Editing an antibody Fv against ribosomal protein eL14

The starting design is an antibody Fv whose heavy chain (HC) and light chain (LC) sit across several strands and adjoining loops of the large ribosomal subunit protein eL14 from Hyperthermus butylicus. All structures and binding effects described here come from computation, and none has been measured.

Target sequence: MPAIEVGRLCVKTRGREAGRKCVIVEIIDDNFVLITGPKDVSGVKRRRANINHIEVLPEKINIQPGASDEEVKKALEEAGLLDFMRERVRIELKPGLL

Starting design: VH: QVQLQQSGPRLVRPSQTLSLTCAISGDSISNSDLIWSWIRQSPSRGLEWLGRTFYNSRWKNDYAVSVKSRITVNPDTSRNQFTLQLNSVTPEDTALYYCAREDTGNDDFGFDYWGQGTLVTVSS VL: QSALTQPASVSGSPGQSITISCTGTSSVVRYLDDVSWYQQHPDKAPKVLLYDVDDRASGVSSRFSGSKSGNTASLTISGLQAEDQADYHCSSFSRSSREVFGGGTKLTVL

Structure prediction before any mutation:
Amino acid sequence: MPAIEVGRLCVKTRGREAGRKCVIVEIIDDNFVLITGPKDVSGVKRRRANINHIEVLPEKINIQPGASDEEVKKALEEAGLLDFMRERVRIELKPGLL
Amino acid sequence: QVQLQQSGPRLVRPSQTLSLTCAISGDSISNSDLIWSWIRQSPSRGLEWLGRTFYNSRWKNDYAVSVKSRITVNPDTSRNQFTLQLNSVTPEDTALYYCAREDTGNDDFGFDYWGQGTLVTVSS
Amino acid sequence: QSALTQPASVSGSPGQSITISCTGTSSVVRYLDDVSWYQQHPDKAPKVLLYDVDDRASGVSSRFSGSKSGNTASLTISGLQAEDQADYHCSSFSRSSREVFGGGTKLTVL
Repeated sequence: MPAIEVGRLCVKTRGREAGRKCVIVEIIDDNFVLITGPKDVSGVKRRRANINHIEVLPEKINIQPGASDEEVKKALEEAGLLDFMRERVRIELKPGLL
Repeated sequence: QVQLQQSGPRLVRPSQTLSLTCAISGDSISNSDLIWSWIRQSPSRGLEWLGRTFYNSRWKNDYAVSVKSRITVNPDTSRNQFTLQLNSVTPEDTALYYCAREDTGNDDFGFDYWGQGTLVTVSS
Repeated sequence: QSALTQPASVSGSPGQSITISCTGTSSVVRYLDDVSWYQQHPDKAPKVLLYDVDDRASGVSSRFSGSKSGNTASLTISGLQAEDQADYHCSSFSRSSREVFGGGTKLTVL
């Protein structure tokens, strides 16, 4: 399982943005992270997110904690991941949530 | 329909403990998407977040630095309520106290339900 | 002194648009995409208007809109109405202070 860390690519599993990809830009504490798509890439706005509402992906980019949306977009472009970020993932209800 | 109903004394003497209760209806305090906070308001300080309790695998608390040494926020799951205890109060703690909810289910960090408010006066 | 600065008061006439600013210090600038706005009528609890700069809360009129530029978030009220007369608060996140509120802005409708 890939680590939750700055630069980790993730998929949102809850909310209006479910299935959209994002990047962790800061670890706030044990419960919350700061994420961005950025919005003009994957549609995910820069915001706090509950760590239980994201699923980590194997991909990671090299950014500093708190990187701006412009810095994240540049890093995604340099890694060849812009089109990957734009692809939406189908989200299914997990067993045991009932 | 979610409702937050506050109760507790309105007059507290200096050096005593201010205790308030917020009873929740229409939700479970143990819902892991919800965060339960105390916020106060005064003319000199405006709105001031004090602290919170929430469940995420276990009960968690966060407190504002300005009151961290004096505050406790506790859930009471059997009564579906949470409490504020603020020790060693001074007249500077005179304020209108609110309990409030955040629903992080959509990662919308903002207080969408508030109690009715309790004006607490700290005076001899 | 708050890490979020609002003007103390603004005024407007019915039908006009008005804008209320919320300016963050360097300590909160990184989190201004996480700004919420609240309306508070006299003797009432605050009511959330917007999350995340520009996402309206359920049941909030489209006359209320939000934006952000640099270190300033803004609430715009279009088609100003008498019932819009209230106090308006912004809030954001800070690592040192957690949840932070601006000082509030009194809107007078003339």

Numbering runs sequentially along each chain, without an antibody scheme. Binder residues carry HC or LC, and residues without a prefix belong to the target.

The target presents a basic patch that includes K12, R14, R16 and the run from K45 to R48, met by aspartates from CDR-H3, CDR-L2 and neighbouring loops. Its acidic E26 and D29 face light-chain arginines, while hydrophobic heavy-chain side chains gather around F32. Each trial edits the reference, meaning the best design so far, which is initially this one.

Trial 1. When you put LC D52->Y into the binder, predicted affinity holds. The CDR-L2 aspartate forms a salt bridge with R47 and a backbone hydrogen bond to K45, whereas tyrosine only rests against R47. Hydrogen bonds gained by CDR-H2 may offset the loss. The edit is not kept.

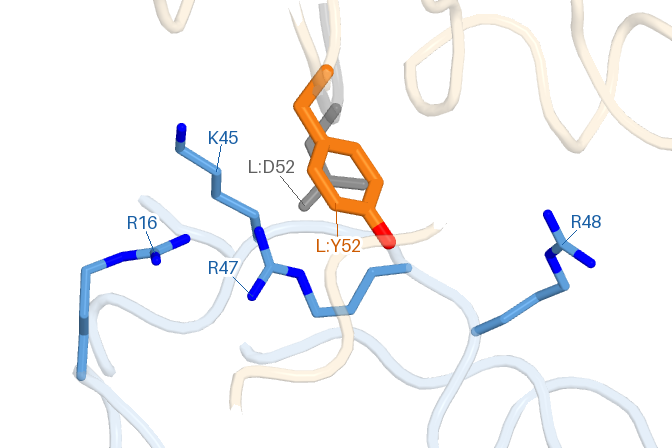
LC D52->Y near K45 and R47, with the old side chain gray, the new one orange and target residues blue. The close-ups each come from a single predicted structure, whose polar contacts are dashed; some don't hold up in repeat predictions, and the text doesn't count them.

Trial 2. If HC G105->Q is introduced, the predicted verdict for binding is a slight improvement. The CDR-H3 glycine only grazes R14, G15 and H53, and glutamine extends that light touch to G96, L97 and L98 in the target's tail. No firm new contact explains the gain. This design becomes the reference.

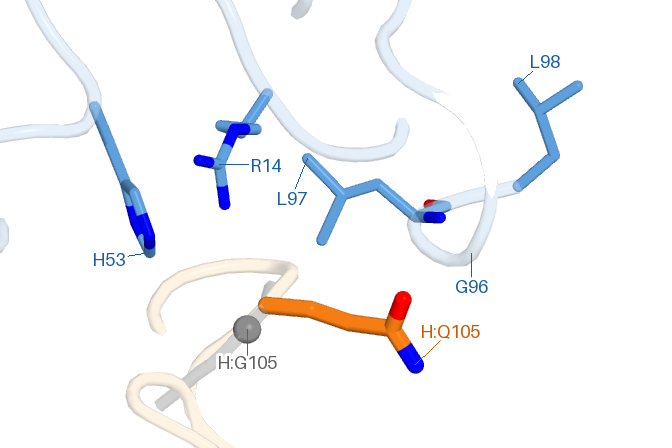
HC G105->Q with R14, H53 and G96 to L98 of the target.

Trial 3. The computed outcome of LC F93->W is no real change in binding. Either ring at this CDR-L3 position lies against I28 and R48, so the larger indole appears to fit without finding another partner. Phenylalanine stays.

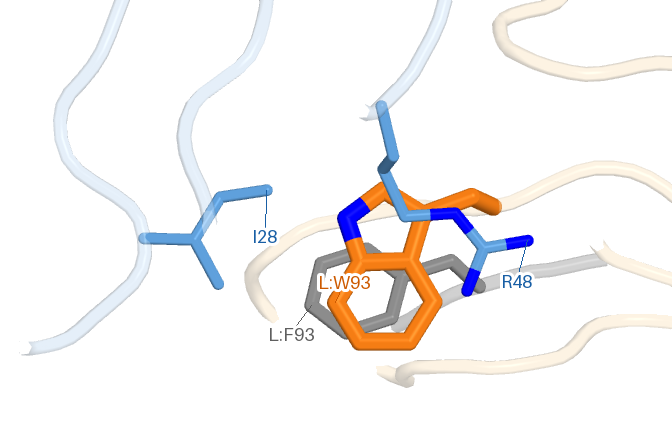
LC F93->W beside target I28 and R48.

Trial 4. For HC N56->S/LC Y51->W, the affinity prediction reads flat. In CDR-H2, the shorter serine keeps asparagine's hydrogen bond to N52 but drops the one to N31. The framework tyrosine has no stable target contact, and tryptophan merely brushes K45. These small changes may be harmless or may cancel, and neither is kept.

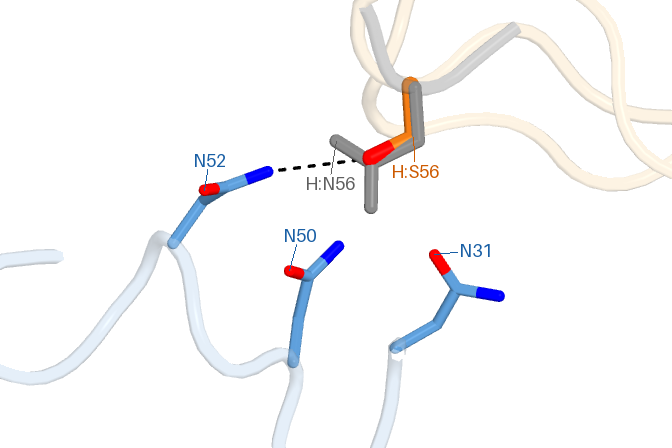
HC N56->S with target N31, N50 and N52.

Trial 5. In terms of predicted binding, HC F109->D is a step backward from the reference. This CDR-H3 phenylalanine lies against F32 and R48. Aspartate gives up both for a salt bridge with R47, and HC F54 also loses its hold on F32. The likely lesson is that another charge pair cannot repay the loss of aromatic packing here, even beside a basic patch. Phenylalanine is retained.

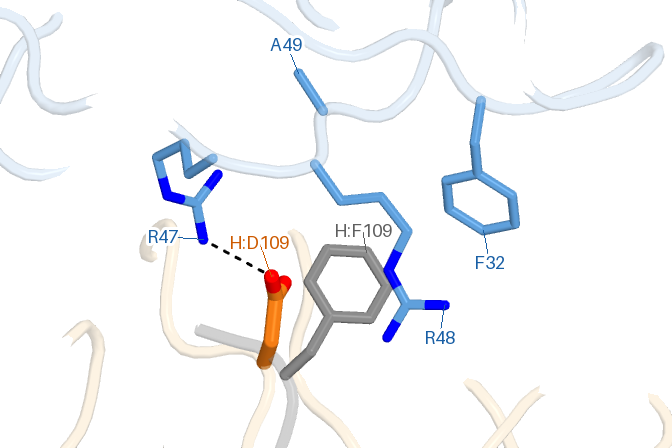
HC F109->D among target F32, R47, R48 and A49.

Trial 6. The binder bearing HC D107->E is predicted to stick as well as the reference. The CDR-H3 aspartate pairs with K12, sits against A49 and hydrogen bonds with R47, N50 and H53. Glutamate, one methylene longer, preserves the A49, N50 and H53 contacts and leans on R47, but loses the K12 salt bridge. That bridge seems dispensable, though the reference is unchanged.

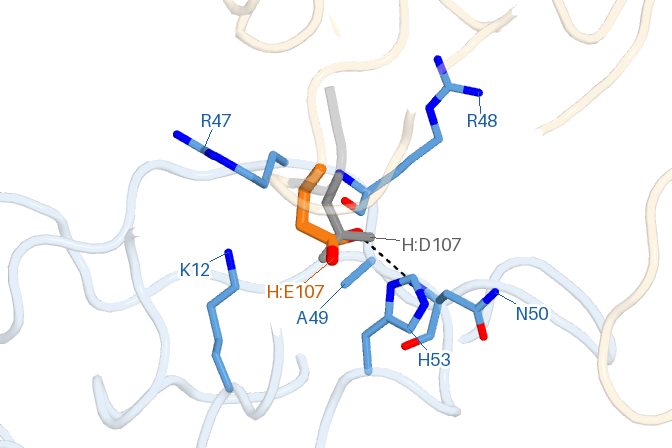
HC D107->E with target K12, R47, A49, N50 and H53.

Trial 7. When you put LC R95->T into CDR-L3, modelled affinity stays level. Arginine forms a salt bridge with E26 and hydrogen bonds to the backbone of I27 and I28. Threonine lacks that reach, but it hydrogen bonds to E26 and nestles against E26 and I28, apparently an even exchange. Arginine stays.

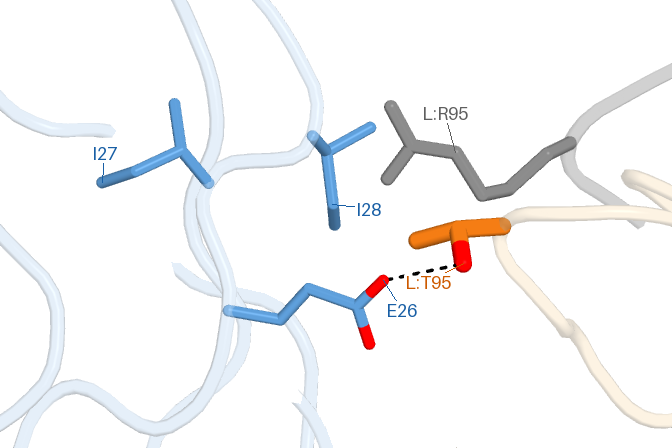
LC R95->T beside target E26, I27 and I28.

Trial 8. If HC N56->D/HC D107->Q is introduced, the expected verdict for binding is no change. HC D56 hydrogen bonds to N50 and N52, where asparagine engages N31 and N52. HC Q107 reduces the K12 salt bridge to a hydrogen bond and lies along R47, R48 and A49, leaving N50 and H53. A neutral residue thus seems acceptable there, at least in this pairing. Neither edit carries forward.

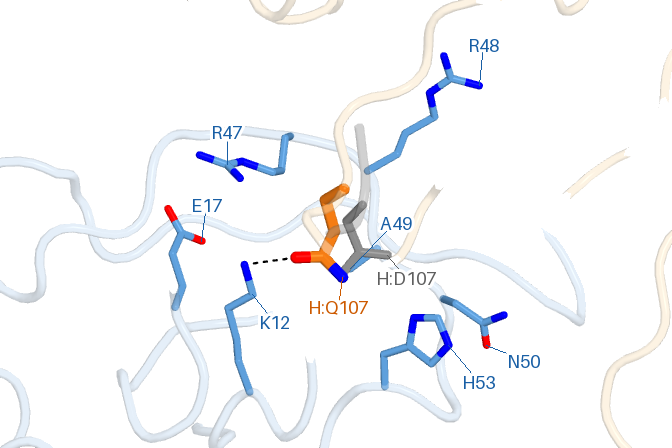
HC D107->Q with target K12, R47 to N50 and H53.

Trial 9. The outcome of LC Y51->Q is no real change in predicted binding. Neither side chain makes a lasting target contact from this framework position, which probably explains why trading a ring for an amide matters so little. Tyrosine remains.

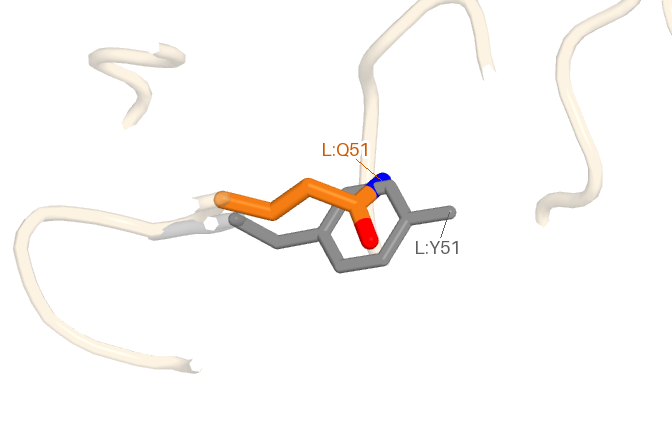
LC Y51->Q, with no target residue close enough to be drawn.

Trial 10. For LC D55->E, computed affinity comes out flat. Both acids form salt bridges from CDR-L2 to R16 and K45, and glutamate adds some packing against R16. These long, flexible partners can plausibly adjust to either length of acid. The edit is set aside.

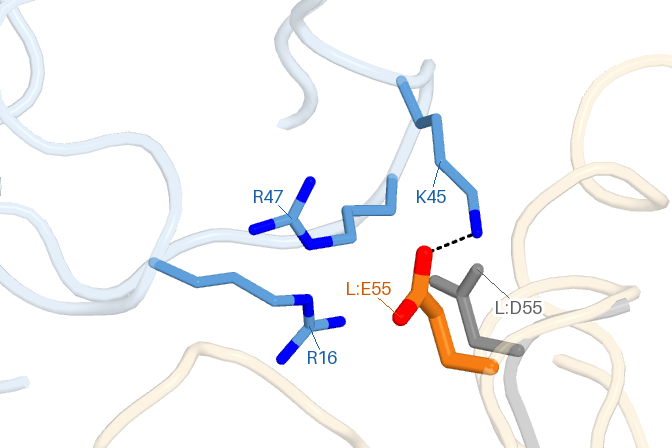
LC D55->E with target R16, K45 and R47.

Trial 11. In terms of predicted binding, LC Y31->L/LC E99->I is neither a gain nor a loss. The CDR-L1 tyrosine hydrogen bonds to E26 and covers E26 and L34, while leucine makes no steady contact. In CDR-L3, isoleucine only skims R48, the glutamate's salt-bridge partner. Meanwhile HC R52 loses its unfavorable approach to R48 and engages D29 and F32, which may compensate. Neither edit is kept.

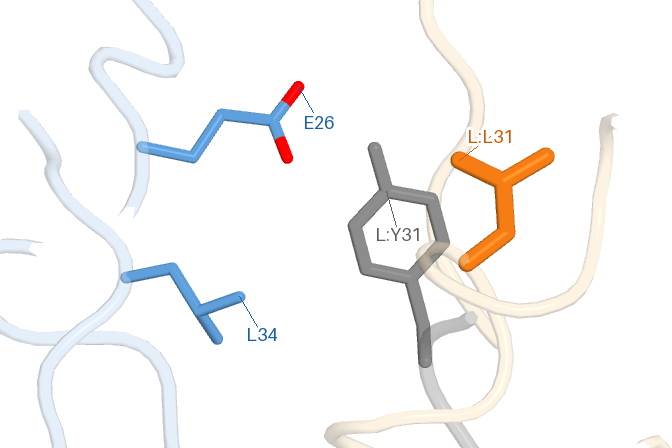
LC Y31->L beside target E26 and L34.

Trial 12. The binder bearing HC Q105->A is expected to hold the target about as well as the reference. Alanine still grazes R14, G15 and H53 but no longer reaches the tail, suggesting that glutamine's faint contacts there are worth little. Glutamine stays in the reference.

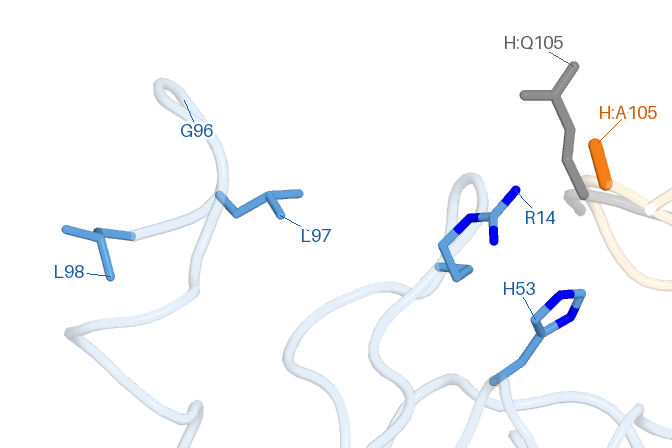
HC Q105->A with R14, H53 and G96 to L98 of the target.

Trial 13. When you put LC R30->L into CDR-L1, predicted affinity holds. Arginine's salt bridge with E26 disappears, while leucine settles against G66 and its backbone hydrogen bonds to R46. E26 still has LC R95 as a partner, which may soften the loss. The edit is not adopted.

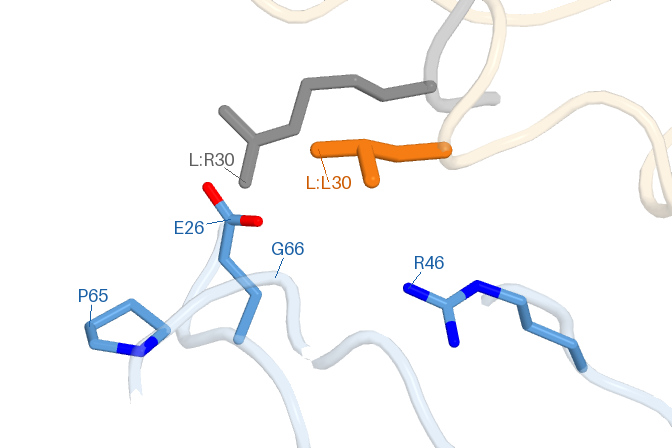
LC R30->L with target E26, R46, P65 and G66.

Trial 14. If LC R98->Y is introduced, the modelled verdict for binding is no change. The CDR-L3 arginine pairs with D29, whereas tyrosine makes only glancing contact with I28, D29 and R48. HC R52 picks up a salt bridge to D29, perhaps standing in for the lost one. The reference keeps its arginine.

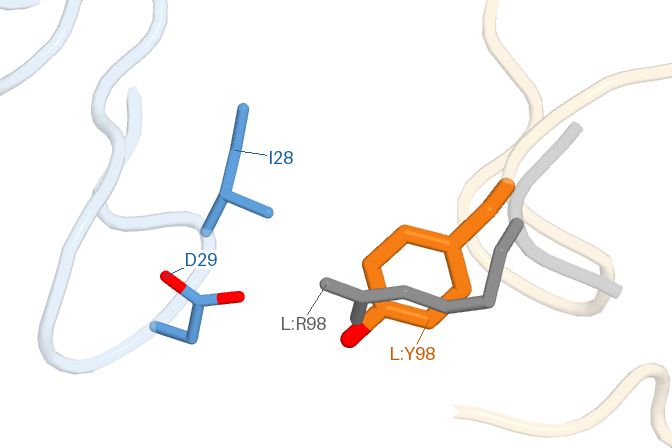
LC R98->Y beside target I28 and D29.

Trial 15. The predicted outcome of HC Q105->Y/HC D107->S is a gain in binding. Where glutamine only brushes the target, tyrosine packs against R14 and G15, and its backbone hydrogen bonds to that of G15. A flat ring generally suits an arginine side chain and the exposed backbone at a glycine. Serine gives up aspartate's contacts with A49, N50 and H53, but hydrogen bonds to K12 and touches R47. This trial alone cannot divide the credit, and both edits enter the reference.

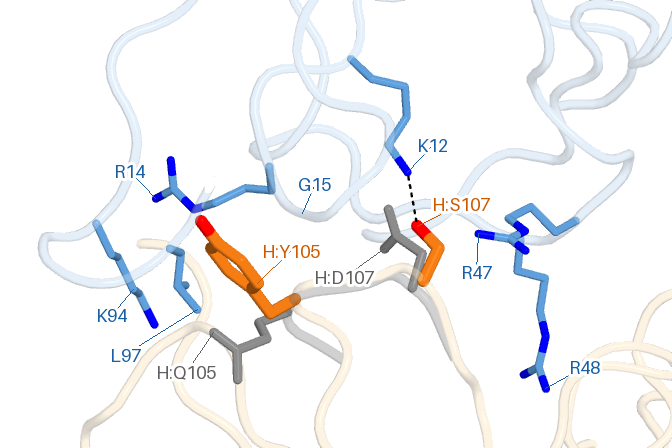
HC Q105->Y/HC D107->S with target K12, R14, G15 and R47.

Trial 16. For HC Y105->W, the affinity prediction is level with the new reference. Tryptophan covers R14 and G15 as tyrosine does, although the backbone hydrogen bond to G15 goes. This suggests that a broad aromatic face matters more than the particular ring. Tyrosine stays.

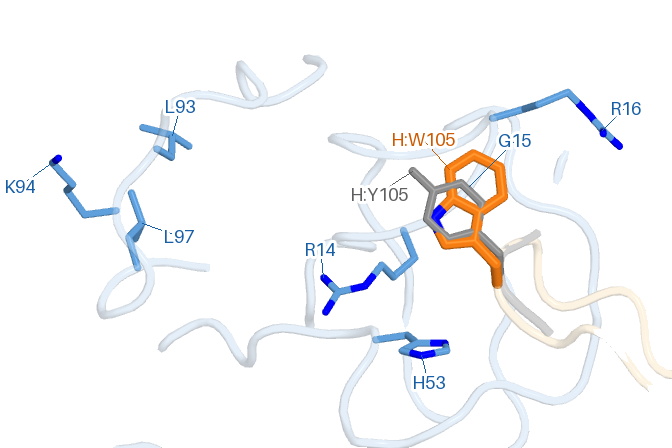
HC Y105->W near target R14, G15, R16 and H53.

Trial 17. In terms of computed binding, HC S57->G/HC S107->D is neither ahead of the reference nor behind it. Glycine removes a CDR-H2 hydrogen bond to N52, while the restored aspartate recovers the K12 salt bridge and contacts with A49, N50 and H53. The earlier gain survives without HC S107, which points to HC Y105 as its main source, though the accompanying glycine edit leaves some doubt. Both serines remain.

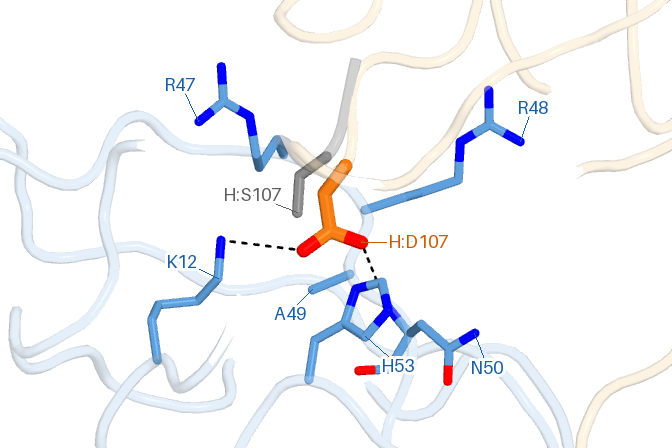
HC S107->D with target K12, A49, N50 and H53.

Trial 18. The binder bearing LC D34->L is predicted to stick better than the reference. The CDR-L1 aspartate touches R48 and forms a salt bridge with it. Leucine surrenders the charge but packs more widely, against R47, R48 and the target's own L34. Arginine has a hydrocarbon stem, so these residues plausibly offer a nonpolar surface that suits leucine, while LC E99 still answers the charge of R48. Next door, LC D33 gains a salt bridge with R46, which may also help. The edit is kept.

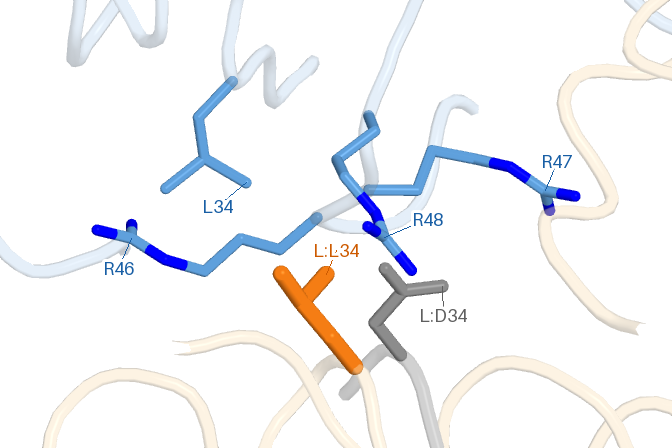
LC D34->L among target L34, R46, R47 and R48.

The best design overall therefore carries HC G105->Y/HC D107->S/LC D34->L. It is predicted to bind far better than the starting design, and its interface is modelled with confidence.

Final design: VH: QVQLQQSGPRLVRPSQTLSLTCAISGDSISNSDLIWSWIRQSPSRGLEWLGRTFYNSRWKNDYAVSVKSRITVNPDTSRNQFTLQLNSVTPEDTALYYCAREDTYNSDFGFDYWGQGTLVTVSS VL: QSALTQPASVSGSPGQSITISCTGTSSVVRYLDLVSWYQQHPDKAPKVLLYDVDDRASGVSSRFSGSKSGNTASLTISGLQAEDQADYHCSSFSRSSREVFGGGTKLTVL

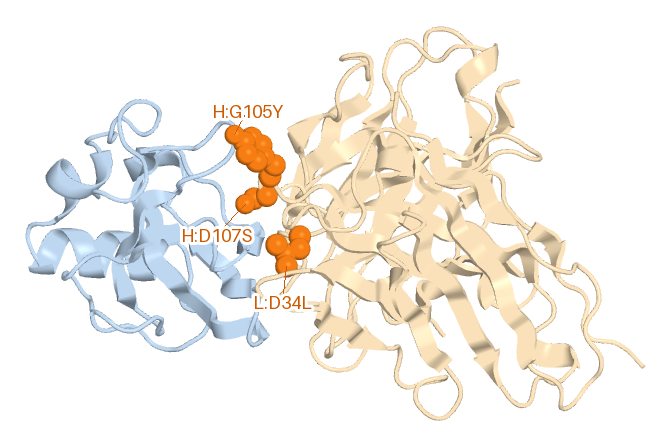
The whole final complex, with the target pale blue, the binder pale orange and the side chains that differ from the start as orange spheres.

For this highly charged target, the predictions favor close packing surrounded by complementary charges. They favor an aromatic ring at HC 109 against F32 and R48, with HC I35 and HC F54 also on F32, and leucine at LC 34 against target L34, R47 and R48. At HC 105 they point to tyrosine or tryptophan over R14 and G15. HC 107 accepts a range of polar side chains near K12 and does not appear to need a charge.

Around these positions, the favored design places acids at HC 108 and LC 33, 52, 54, 55 and 99 toward the basic patch, arginines at LC 30, 95 and 98 toward E26 and D29, and polar CDR-H2 residues along N31, N50 and N52. Several of these salt bridges can be given up one at a time with little predicted cost, and lengthening an acid brings no predicted gain. The thing to avoid is choosing an acid merely because an arginine is near: at both HC 109 and LC 34, the predictions prefer the hydrophobic side chain to an aspartate that makes a salt bridge.